The site studied here, on a PTS sugar transporter subunit IIA from the FCB group, posed a problem of mixed chemistry. Its helices and loops set greasy side chains among charged ones, so a binder had to cover nonpolar surface without leaving polar groups stranded. The binder was a nanobody, numbered sequentially along its chain. All structures and effects on binding described here came from a predictive model, not from experiment.

Target sequence: MVRLSPYLQKGFIRFELETRVDPPEEEDYDPIKHVARVKEALIGEIADLLSATGHVANRNKLFLDLWNREKKASTAVGHGIAIPHIRTRQVKDVLLGFARSTEGYEFAAPDGEKVHFFVVIVGPSFDPDMYLKIYKAVAEMFRYDGVREKLADTWTEGEIYRLFDGK

Starting nanobody sequence: EVQLLESGGGLVQPGGSLRLSCAASGRITFFFSMAWFRQAPGKERELVSEINFIDYTKYADSVKGRFTISRDNSKNTLYLQMNSLKPEDTAVYYCNARDNLGNDPEDYWGQGTLVTVSS

Computed backbone of the complex, before any changes:
Amino acid sequence: MVRLSPYLQKGFIRFELETRVDPPEEEDYDPIKHVARVKEALIGEIADLLSATGHVANRNKLFLDLWNREKKASTAVGHGIAIPHIRTRQVKDVLLGFARSTEGYEFAAPDGEKVHFFVVIVGPSFDPDMYLKIYKAVAEMFRYDGVREKLADTWTEGEIYRLFDGK
Amino acid sequence: EVQLLESGGGLVQPGGSLRLSCAASGRITFFFSMAWFRQAPGKERELVSEINFIDYTKYADSVKGRFTISRDNSKNTLYLQMNSLKPEDTAVYYCNARDNLGNDPEDYWGQGTLVTVSS
Repeated sequence: MVRLSPYLQKGFIRFELETRVDPPEEEDYDPIKHVARVKEALIGEIADLLSATGHVANRNKLFLDLWNREKKASTAVGHGIAIPHIRTRQVKDVLLGFARSTEGYEFAAPDGEKVHFFVVIVGPSFDPDMYLKIYKAVAEMFRYDGVREKLADTWTEGEIYRLFDGK
Repeated sequence: EVQLLESGGGLVQPGGSLRLSCAASGRITFFFSMAWFRQAPGKERELVSEINFIDYTKYADSVKGRFTISRDNSKNTLYLQMNSLKPEDTAVYYCNARDNLGNDPEDYWGQGTLVTVSS
């Protein structure tokens, strides 16, 4: 099992996501369009966080790659978890990020629940091997009992790193 | 390429039980969501149950409490335990696997197994 902490970007551990999207006036309200607006704004914040690491060639192309992937099928997996992911020409190595939201976001999850935990995986298009190993390790991390509760209760980067390494 | 092979269908009386199996082979990984769909004659294919890689399960309202989905990742096999079967459960049951890992998600389907619930 590959260790996750070497790929977890210090600039992308966000204990509370900042995205806010107000719904339109009741007469113009369309819940499907509103969820899409929320998801697009969140992907924008994610692209900004990834770009701030210094490892992204073009923030806007990365945003489009992530958003286009999200539009094809939600990357929410249920139980309050989403794993936004893409392979793109905008990075040279796998980048892993963690973010959470206390209130949660409508993210078109298969169980209809709001998403509180975002684990973002971006890898180079030319070398899928490490990307696949990291994705597997992230998926297996969420199968351990109590991982979500621990991720919700921690406020230090050190504890996040330990949790991503299975400690 | 993923290949799916269903088994376990047959004729059963109302109130009876059947267990369907779906053996998956090829480049399947445990990231795949797997599901059972069914199609009765003259009707559209409908979701019966789904299980994803973190074992979240979903059931159609018409089967809740009677059907149980499960998977054995060591054997790459999906199961559907069907109890208290009714005539309206008569359909061809299809296994589905969905690869959400790539940039373009893709569905794979089995050929189906027939379940007939009749007196």

Each variant was built on the best design so far, called the reference. Swapped residues always belonged to the binder, and the partners named for them to the target.

The first variant combined D55M, R98S, L101V and N103R. Asp55 had formed a salt bridge with Arg143, Arg98 had grazed Lys72 and Ala73, and Leu101 had rested on Leu132 and Tyr135. Asn103 had touched Ile86 and made backbone-mediated hydrogen bonds with Lys72 and Arg87. The predicted verdict was a severely impaired binder. No reliable pose emerged, though losing an acid and adding an arginine near basic target residues may have contributed.

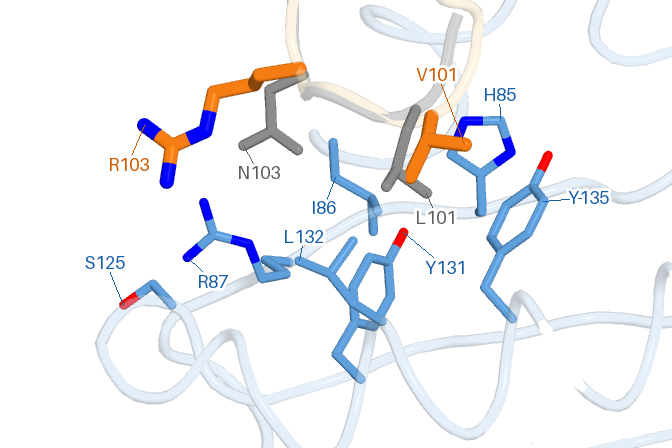
L101V and N103R near the target's Ile86, Arg87, Leu132 and Tyr135, with old side chains gray, new ones orange and target residues blue. Throughout, dashed lines are the polar contacts of just the one model drawn; the text counts only contacts that most of the models share.

L101K and G102I altered the leucine lying on Leu132 and Tyr135 and the glycine whose backbone bonded to Arg69. Modelled affinity worsened sharply. The binder could not be placed with confidence; a charge on that nonpolar patch was a plausible cause, but was not tested alone.

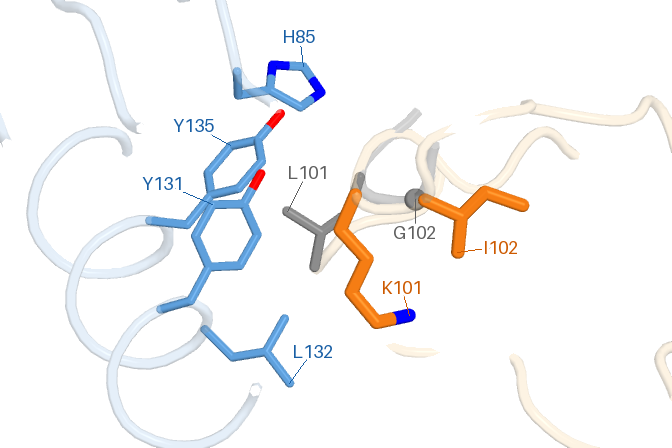
L101K and G102I beside the target's His85, Tyr131, Leu132 and Tyr135.

F30V, Y56F, L101N and G102V changed the same two positions along with Phe30, which lay against Lys136 and Glu140, and Tyr56, which lay against His79 and Asp111. Carrying these swaps, the binder was expected to attach less firmly. Val30 had no steady contact, whereas Phe56 added Pro110, and Asn101 and Val102 kept their predecessors' partners. Reduced nonpolar burial at positions 30 and 101 may have been responsible.

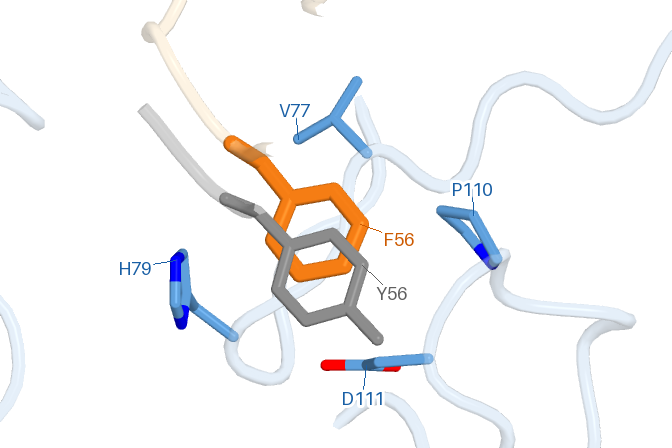
Y56F among the target's Val77, His79, Pro110 and Asp111.

N103D put an acid in place of the amide that engaged Lys72, Ile86 and Arg87. This variant's predicted affinity decreased. Asp103 kept only the backbone bond to Lys72, and the binder's Phe31 and Pro105 also lost contacts. Despite the positive surroundings, a neutral amide seemed better suited, perhaps because it can donate a hydrogen bond to the Arg87 backbone, which a carboxylate cannot.

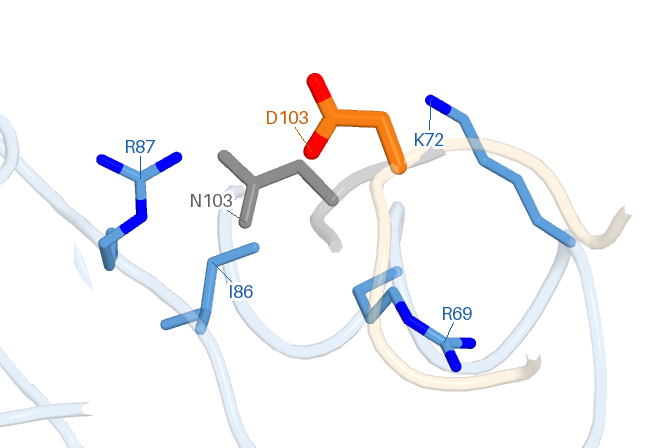
N103D with the target's Arg69, Lys72, Ile86 and Arg87.

Y56N replaced the ring that rested on His79 and Asp111. Within the binder, this change increased computed affinity, and the variant became the reference. Asn56 still touched both residues and now hydrogen-bonded to each, although the binder's Phe31 lost Ala139. A compact amide probably matched this polar pair better than an aromatic ring had.

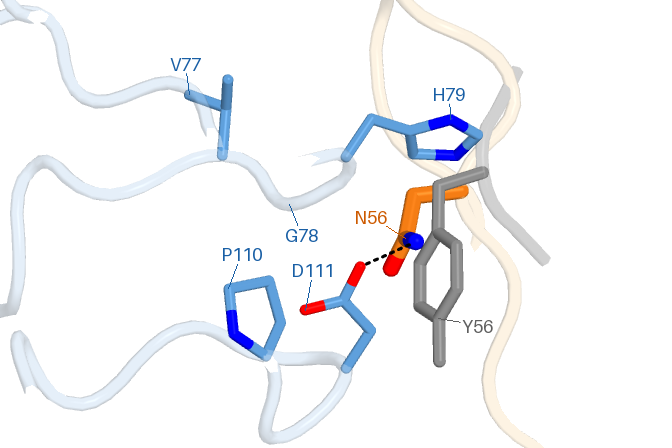
Y56N beside the target's Gly78, His79, Pro110 and Asp111.

F30I and D104S came next. In the new reference, Phe30 covered Lys136, Ala139, Glu140 and Arg143, while Asp104 formed a salt bridge with Lys72. The model judged the result a much poorer binder. It found no dependable pose, and the loss of the ring, the charge pair or both could have been the reason.

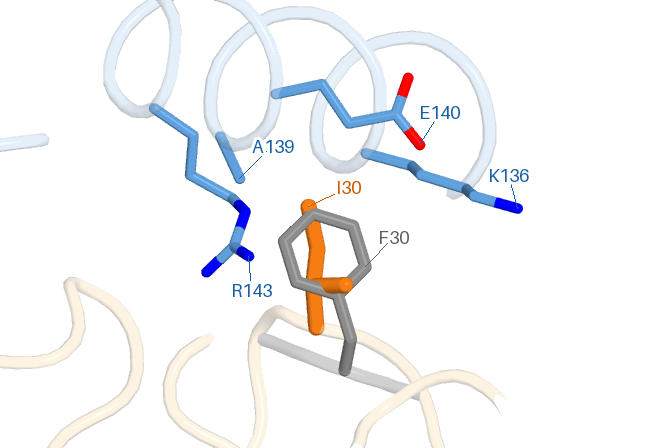
F30I, laid onto the earlier design's pose, near the target's Lys136, Ala139, Glu140 and Arg143.

F31Y, I54R, D55A and N100L were made together. Phe31 had touched Tyr135 and Lys136, and Ile54 had touched Val77, His79 and Phe142. Asp55 had paired with Arg143, and the Asn100 backbone had bonded to Arg69 and His85. Predicted affinity worsened greatly. With no trustworthy pose, one could only suspect that removing an acid and adding a base near Arg143 was unfavorable.

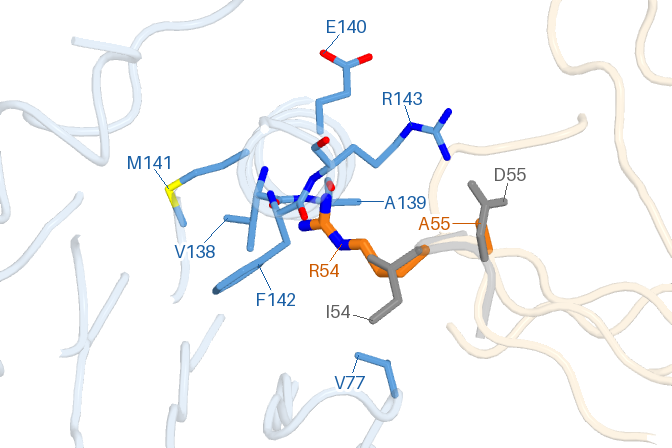
I54R and D55A, laid onto the earlier design's pose, near the target's Val77, Phe142 and Arg143.

I54Y alone enlarged the side chain contacting Val77, His79 and Phe142. With it, the binder was expected to hold about as firmly, and the reference was retained. Tyr54 gave up Phe142, reached Ala139 and Arg143, and hydrogen-bonded to the Ala139 backbone, while the binder's Asn56 lost its bond to Asp111. Gains and losses apparently cancelled.

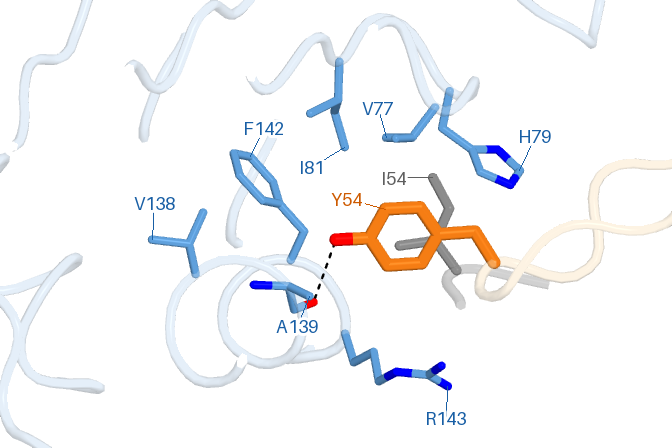
I54Y among the target's Val77, His79, Ala139, Phe142 and Arg143.

F30E, D55W, K58W and R98Y replaced the ring spanning Lys136, Ala139, Glu140 and Arg143, the acid paired with Arg143, and two residues that merely brushed Pro110 and Ala73, respectively. The variant's modelled affinity fell steeply. No convincing pose was obtained; an acid near Glu140 and the loss of the salt bridge were both possible causes.

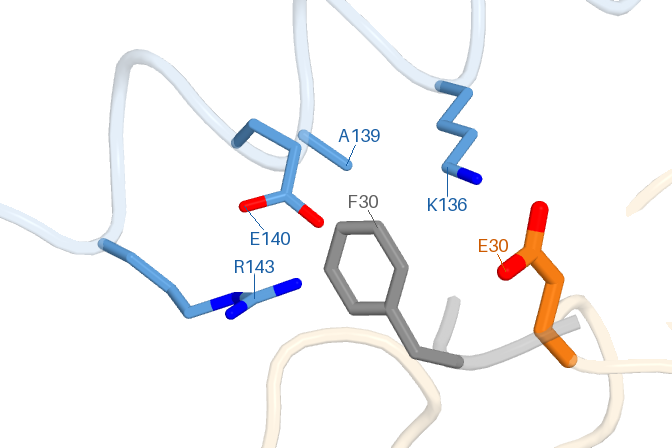
F30E with the target's Lys136, Ala139, Glu140 and Arg143.

F53V shortened a residue that lay against Val77, Ile83 and Ala139 and bonded through its backbone to Arg143. The change left computed affinity essentially unaltered, and was not adopted on its own. Val53 kept the backbone bond and touched Tyr135 and Ala139, while neighboring contacts shifted. The main chain may have mattered more here than the ring.

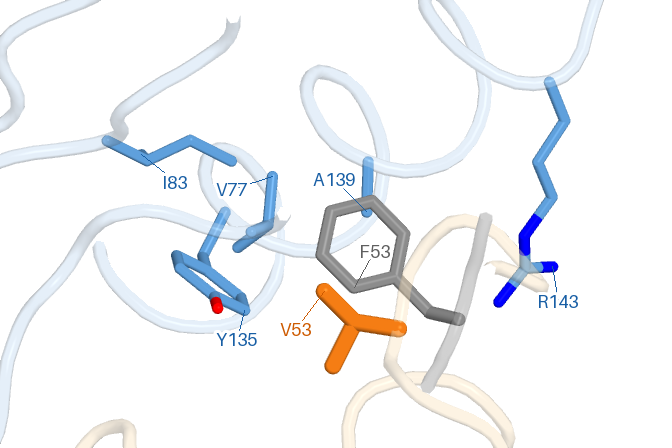
F53V near the target's Val77, Ile83, Tyr135, Ala139 and Arg143.

F53V was then paired with K58I, again replacing the ring on Val77, Ile83 and Ala139, and now also the lysine that skimmed Pro110. The predicted verdict was an improved binder, and both swaps entered the reference. Val53 retained only its backbone bond, while Ile58 settled against Pro110 and Asp111, and the binder's Asn56 lost Asp111. Because F53V alone had been neutral, the gain pointed to K58I, whose branched hydrocarbon probably suited the proline ring better than lysine did.

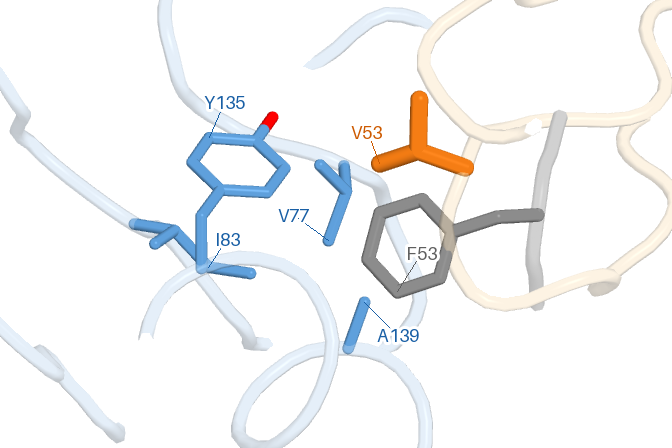
F53V with the target's Val77, Ile83, Tyr135 and Ala139.

F30Q and G102T altered the ring covering Lys136, Ala139, Glu140 and Arg143 and the glycine bonded to Arg69. Modelled affinity was roughly maintained, and the reference stood. Gln30 touched only Lys136, Thr102 preserved the backbone bond, and the binder's Val53 gained Tyr135. The contacts did not explain why losing so much packing cost so little.

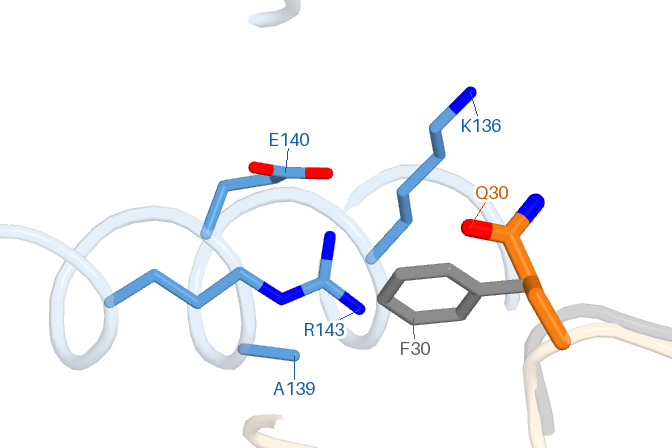
F30Q beside the target's Lys136, Ala139, Glu140 and Arg143.

I54G, I58L, D104T and P105R involved both CDR2 and CDR3. Ile54 had contacted Val77, Ala139 and Phe142, and Ile58 had contacted Pro110 and Asp111. Asp104 had paired with Lys72, and Pro105 had rested on Arg69, Lys72 and Ala73. Carrying all four, the binder was predicted to attach far less firmly. Its pose was uncertain, but stripping a hydrophobic side chain and adding positive charge near Arg69 and Lys72 could each have hurt.

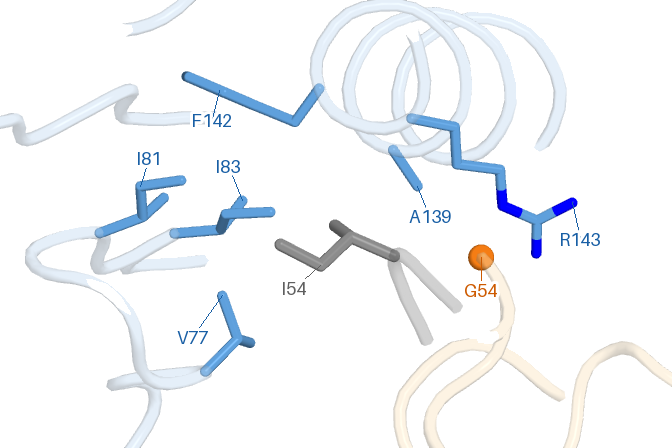
I54G, laid onto the earlier design's pose, near the target's Val77, Ile81, Ala139 and Phe142.

N103G removed the side chain from the residue linking Lys72, Ile86 and Arg87. The variant's predicted affinity decreased markedly. Gly103 lost all three partners and only grazed Arg69. Together with N103D, this suggested that the amide anchored the loop, and glycine's flexibility may have compounded its loss.

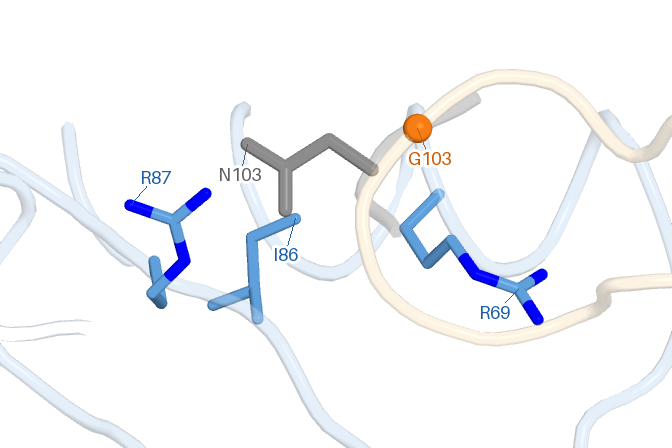
N103G with the target's Arg69, Ile86 and Arg87.

I28P and N52V were combined with F30Q and G102T. Ile28 had no steady target contact, and Asn52 had touched Val77 and bonded to its backbone. Phe30 still covered Lys136, Ala139, Glu140 and Arg143, and Gly102 still bonded to Arg69. Together these changes increased computed affinity, and all were kept. Pro28 made no steady contact, Val52 met Pro110, and Thr102 held Arg69. Gln30 now hydrogen-bonded to Glu140 and, through its backbone, to Arg143, while the binder's Phe31 shifted from Leu132 and Tyr135 toward Ala139, Glu140 and Arg143. Since F30Q with G102T had been neutral, I28P, N52V or both seemed necessary, perhaps through proline reshaping CDR1 or valine adding nonpolar contact.

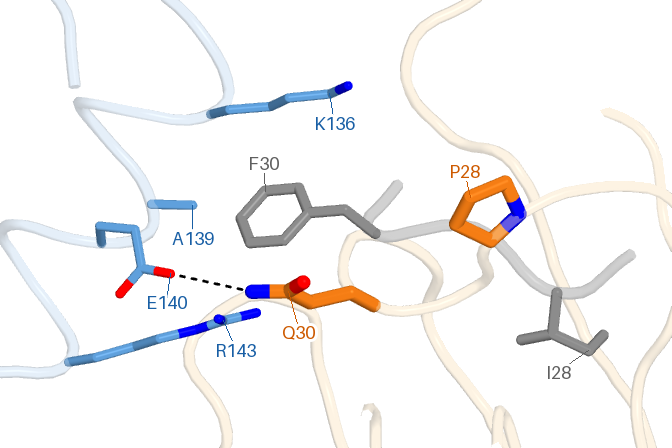
F30Q and I28P near the target's Lys136, Ala139, Glu140 and Arg143.

This variant was the best overall, with a confidently modelled interface and predicted binding far better than at the start. It carried I28P, F30Q, N52V, F53V, Y56N, K58I and G102T.

Final nanobody sequence: EVQLLESGGGLVQPGGSLRLSCAASGRPTQFFSMAWFRQAPGKERELVSEIVVIDNTIYADSVKGRFTISRDNSKNTLYLQMNSLKPEDTAVYYCNARDNLTNDPEDYWGQGTLVTVSS

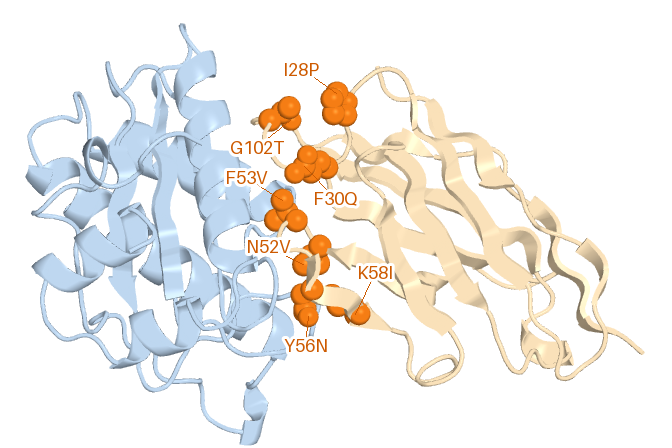
The final complex, with the target pale blue, the binder pale orange and side chains that differ from the start as orange spheres.

The predictions favored a binder that matched this target patch by patch. The clearest preferences were for neutral amides: Asn103 against the target's Ile86 and Arg87, and Asn56 against His79. Branched hydrophobic residues suited the target's Pro110, at position 58 and possibly 52. The binder's Phe31, Ile54 and Leu101 supplied further packing, with tyrosine tolerated at 54, and Gln30 offered a polar partner to Glu140. Positions 53 and 102 bonded through their backbones and accepted more than one side chain.

The favored designs also kept Asp55 and Asp104 opposite the target's Arg143 and Lys72. Every variant lacking either acid fared far worse in the model, although always alongside other swaps. The predictions argued most directly against aspartate or glycine at position 103 and, less certainly, against replacing Leu101 or adding positive charge beside the target's arginines and lysines.